Shaping a nanobody against the E. coli PTS fructose-like EIIA component

The starting design is a nanobody (VHH): QLQLVESGGGLVQPGGSLRLSCEASGFTFSVLNLYWYRQAPGKQRELVAFIKNDGTTNYADSVKGRFTISRDNAKNTVYLQMNSLRPEDTAIYYCVTSFSLLGEEYFYWGKGTPVTVSS

Its target is the Escherichia coli PTS system fructose-like EIIA component: MAALTASCIDLNIQGNGAYSVLKQLATIALQNGFITDSHQFLQTLLLREKMHSTGFGSGVAVPHGKSACVKQPFVLFARKAQAIDWKASDGEDVNCWICLGVPQSGEEDQVKIIGTLCRKIIHKEFIHQLQQGDTDQVLALLNQTLSS

Numbering runs sequentially along each chain, with no antibody scheme. The binder's CDR1 gathers around target I122, hydrogen bonding to the nearby backbone, while L101 and L102 of CDR3 lie against target F56, H64, I114 and C118. All structures and outcomes here are computed predictions, untested by experiment. Each step modifies the parent sequence, the best design so far.

Step 1. V31I+E104V is expected to enhance affinity. The pose shifts, and I31 keeps target F56 while trading target G57 for I122. Glutamate 104 had no steady partner, whereas valine meets target V111. The added nonpolar contact may outweigh three hydrogen bonds lost elsewhere. This becomes the parent sequence.

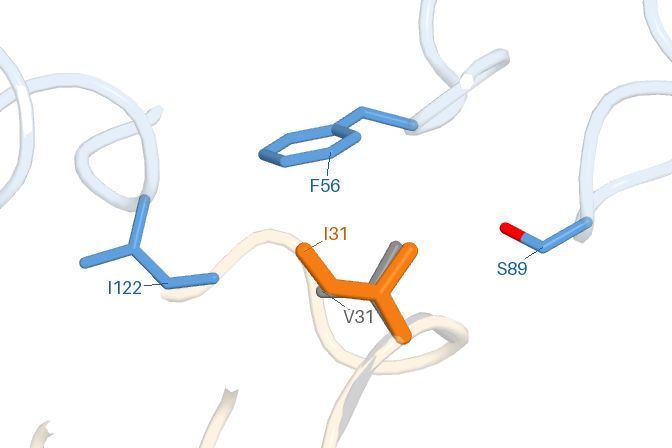
V31I beside target F56, S89 and I122, with the old binder overlaid on the new pose (old side chain gray, new orange, target residues blue). Dashes in these pictures mark polar contacts in a single prediction; the discussion ignores those that don't recur across predictions.

Step 2. With T56S+L101I+Y106F, predicted affinity falls. Binder position 56 stays out of contact, I101 adds target F56 and I121, and F106 keeps target C118 and R119. Elsewhere, S30 stops packing against target S89 and L102 leaves target L100, but other contacts form, so the cause is unclear.

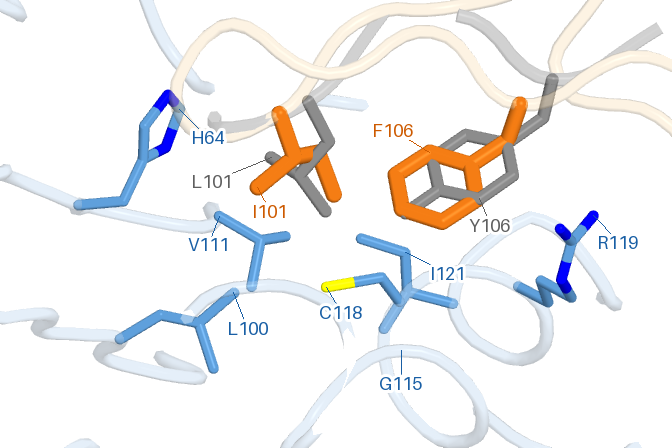
L101I and Y106F among target H64, L100, C118, R119 and I121.

Step 3. F27M+L102H is expected to reduce affinity sharply. F27 only grazed target I122 and K124, but L102 nestled among target H64, G65, L100, V102 and V111. Polar histidine may suit that largely nonpolar pocket poorly, although the variant cannot be placed reliably and either replacement could be responsible.

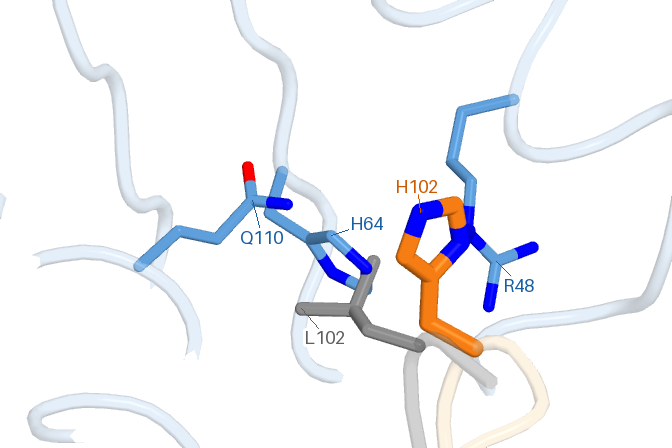
L102H near target R48, H64 and Q110, with the binders overlaid.

Step 4. For F27E+I31H, a large drop in affinity is predicted. No dependable pose emerges. I31 rested on target F56 and I122, and F27 brushed the latter, so charged or polar groups plausibly fit this hydrophobic patch badly.

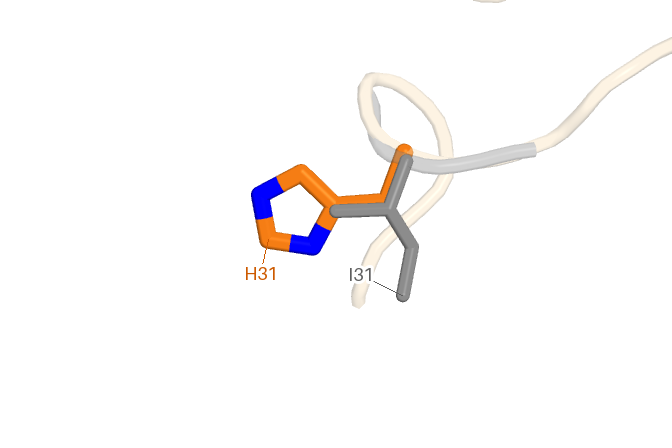
I31H in overlay, with no target residue near enough to draw.

Step 5. S30Y+F99W is expected to enhance affinity greatly. Y30 gives up serine's hydrogen bond to target S89 and leans on target D90. W99 retains phenylalanine's contact with target I122, adds target R119 and hydrogen bonds to the backbone of target C118, which an indole NH can do and a phenyl ring cannot. The L102 backbone also bonds to target K66. Both replacements are carried forward, their separate contributions unknown.

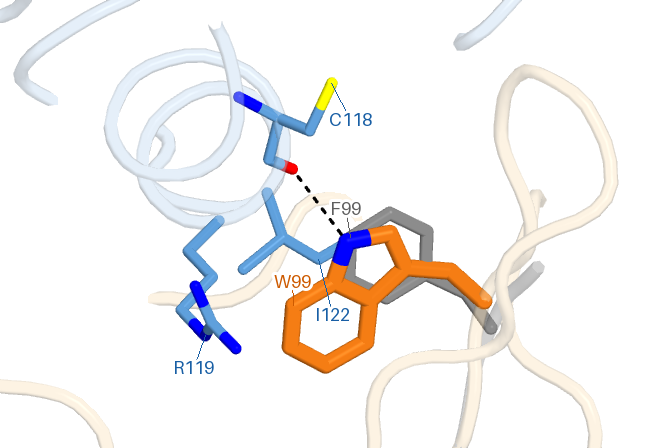
F99W beside target C118, R119 and I122.

Step 6. Y30S+Y106F is expected to reduce affinity. Serine only brushes target D90, where tyrosine packed. F106 keeps target C118 and R119 and adds target G115, while L102 loses its bond to target K66. Y106F also featured in step 2, hinting that the hydroxyl matters, though no contact shows why.

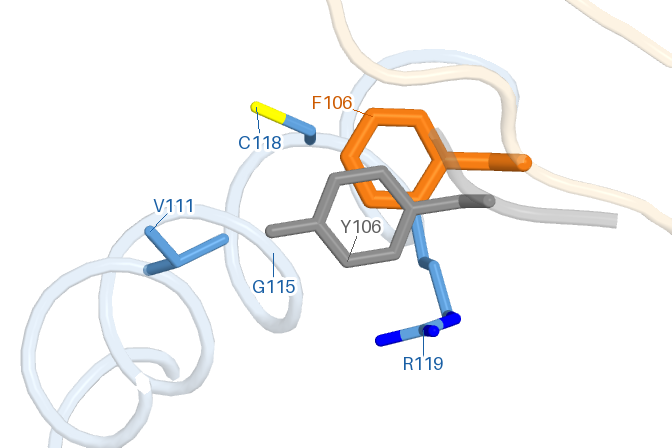
Y106F against target V111, G115, C118 and R119.

Step 7. L101I+G103D leaves predicted affinity about level. I101 holds target F56 and C118 but releases target V62 and H64. Glycine 103 had no steady contact, and aspartate scarcely reaches target K66, so their opposite charges probably offer little. The parent sequence stays.

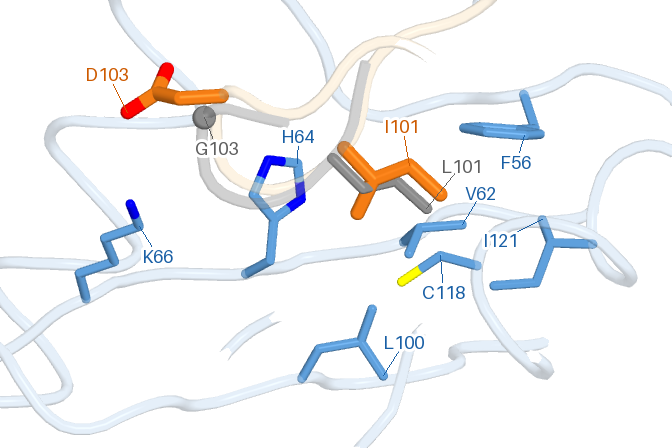
L101I and G103D near target F56, V62, H64, K66 and C118.

Step 8. Little change in affinity is expected from L102Q+Y106Q. In a shifted pose, Q102 gives up most of leucine's pocket but hydrogen bonds to target R48 and the backbone of target T54, perhaps in compensation. Q106 touches target C118 and R119 as tyrosine did. Neither replacement is kept.

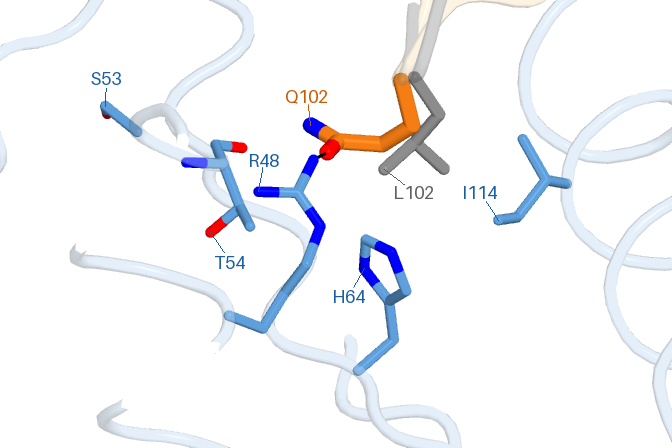
L102Q in overlay, with target R48, T54, H64 and I114.

Step 9. Y30S+I31A is expected to leave affinity much the same. As the binder shifts, S30 keeps target D90 and hydrogen bonds to it and to target S58, while A31 still reaches target F56. These bonds and extra packing by T28 may offset the smaller side chains. The parent sequence stands.

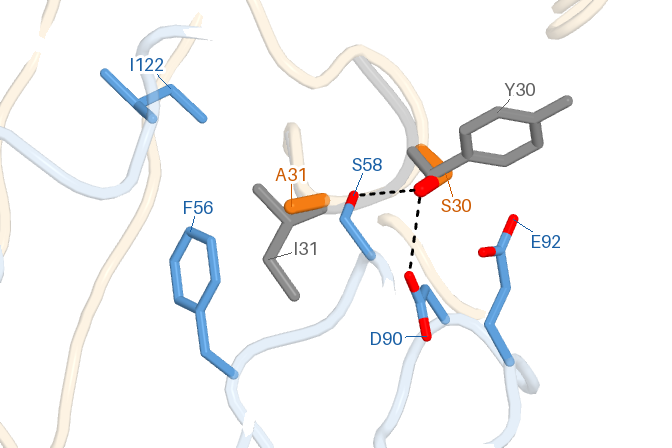
Y30S and I31A in overlay, near target F56, S58, D90 and I122.

Step 10. D54L+W99Y+G103W lowers predicted affinity. Two previously idle positions find partners, L54 on target H52 and W103 on target G65 and K66. Y99 bonds to the backbone of target C118 and R119 but loses tryptophan's packing on the latter. L101 also leaves target F56, and L102 loses its bond to target K66, so the new contacts may cost better ones.

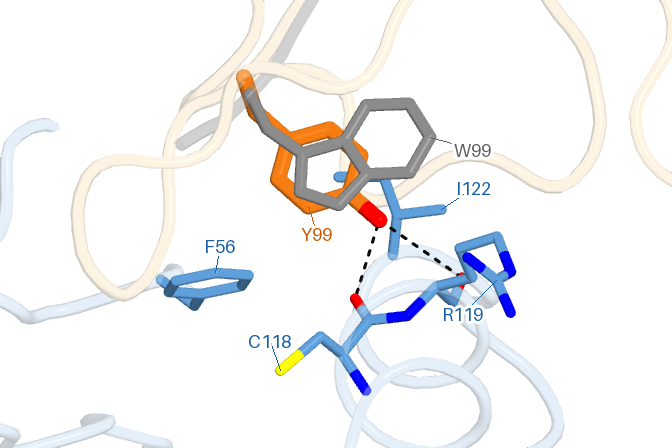
W99Y beside target F56, C118, R119 and I122.

Step 11. F27M+L32M+V104W is expected to reduce affinity severely. F27 and L32 both lay against target I122, and V104 against target V111. Flexible methionines may fit less snugly, or tryptophan may be too bulky, but there is no trustworthy pose to decide.

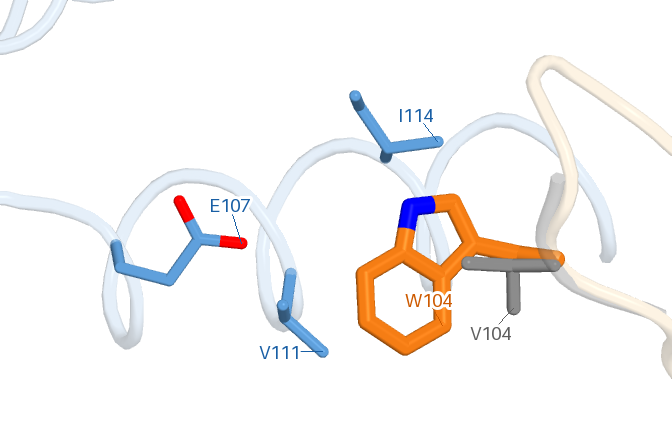
V104W in overlay, near target E107, V111 and I114.

Step 12. After W99Y+L101I, predicted affinity is essentially unchanged. Y99 keeps target I122 and bonds to the backbone of target C118 and R119, so its hydroxyl seems able to stand in for the indole NH. I101 keeps all of leucine's partners except target V62. The pair is not adopted, but it suggests that the loss in step 10 involves D54L or G103W.

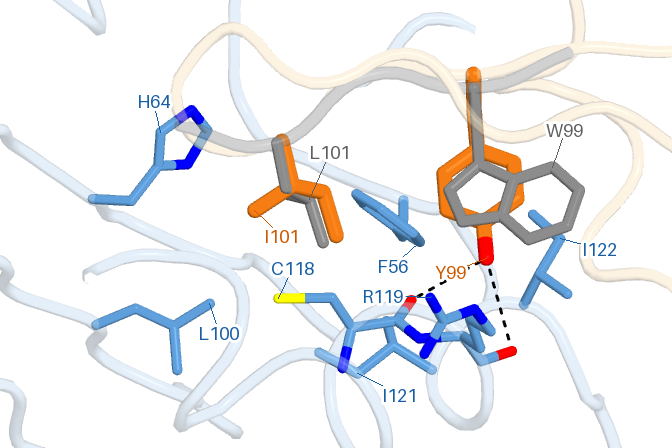
L101I and W99Y among target F56, H64, C118, R119 and I122.

Step 13. From W99I+G103W, a steep reduction in affinity is expected. The binder cannot be positioned with confidence. W99 packed against target R119 and I122 and bonded to the target backbone, and isoleucine has neither that reach nor a side-chain donor. G103W, shared with step 10, may contribute too.

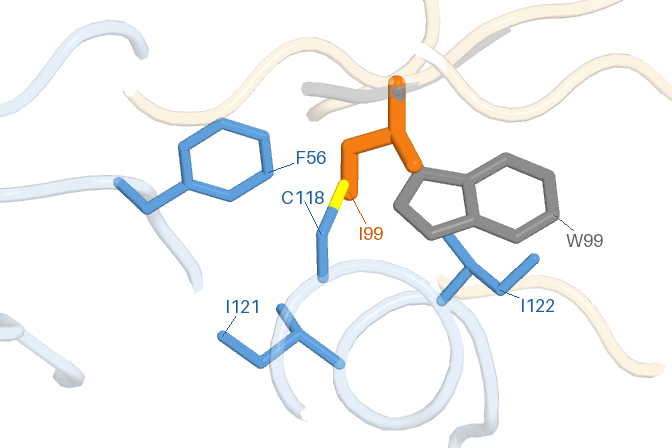
W99I in overlay, with target F56, C118, I121 and I122.

Step 14. T28I+S98G+L101I is expected to enhance affinity. I28 loses threonine's side-chain hydrogen bond to target I122, keeps the backbone one, and extends its packing from target K124 to target F56, G57, I122 and I127. Binder position 98 still has no steady contact, and I101 drops only target V62. Hydrophobic burial of I28 is a plausible cause, though not isolated. All three enter the parent sequence.

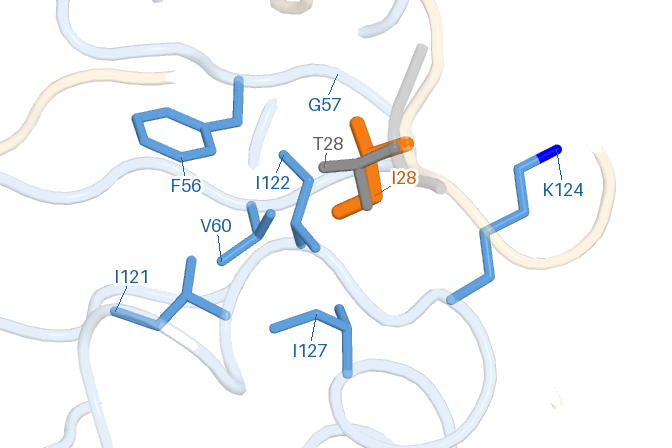
T28I among target F56, G57, I122, K124 and I127.

Step 15. Y30V+V104R makes no appreciable difference to predicted affinity. V30 touches target S89 and D90 as tyrosine did. R104 keeps target V111 and forms a salt bridge with target E108, but repulsion from nearby target K112 may cancel the benefit. The parent sequence is retained.

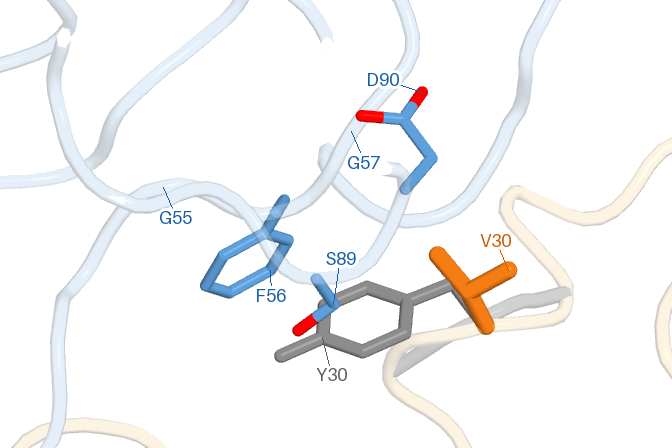
Y30V near target F56, G57, S89 and D90.

Step 16. L102Q+V104Y is expected to reduce affinity greatly. Q102 leaves leucine's pocket, bonding to target R48 and the backbone of target S53. Y104 stays on target V111, bonds to its backbone and adds target I114. The pose shifts, and I28 loses target F56 and G57. Since L102Q was tolerated in step 8, the bulky tyrosine or the disturbed packing of I28 may explain the difference.

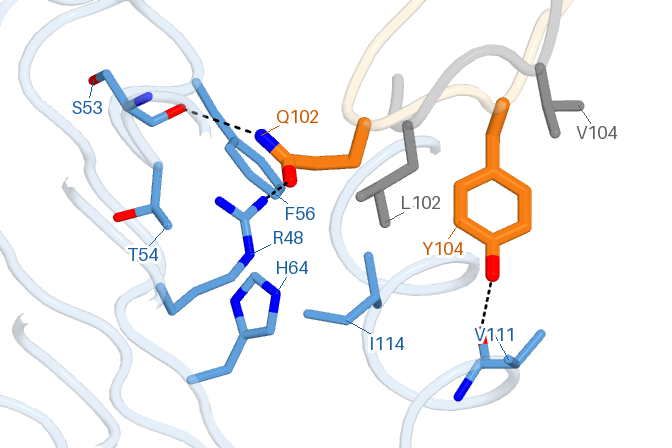
L102Q and V104Y in overlay, with target R48, S53, F56, V111 and I114.

The best design comes from step 14 and carries T28I+S30Y+V31I+S98G+F99W+L101I+E104V. Its interface is confidently modelled, and its predicted affinity is far above that of the start.

Final sequence: QLQLVESGGGLVQPGGSLRLSCEASGFIFYILNLYWYRQAPGKQRELVAFIKNDGTTNYADSVKGRFTISRDNAKNTVYLQMNSLRPEDTAIYYCVTGWSILGVEYFYWGKGTPVTVSS

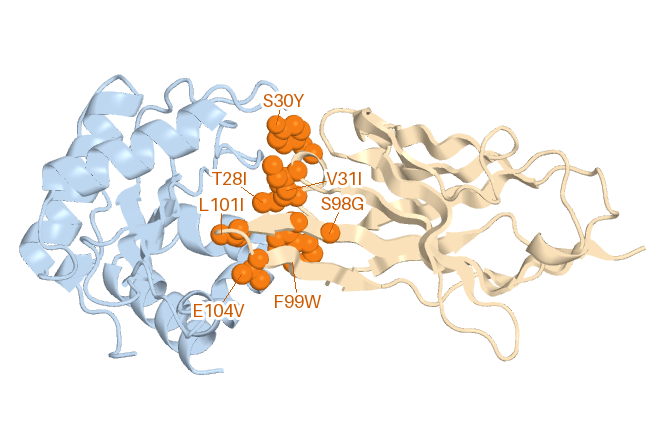
The final complex, target pale blue and binder pale orange, with side chains that differ from the start as orange spheres.

The predictions favor hydrophobic cover for target F56 and I122, supplied by binder F27, I28, I31 and L32, with backbone bonds from G26 and I28. In CDR3 they favor an aromatic hydrogen bond donor at 99, leucine or isoleucine at 101, leucine in the pocket at 102, a compact valine at 104 and tyrosine rather than phenylalanine at 106. Binder position 30 accepts varied side chains. Because replacements always came in groups, the cautions are inferences: avoid replacing F27, placing histidine at 31 or 102, removing the ring at 99, or adding large aromatics at 103 or 104.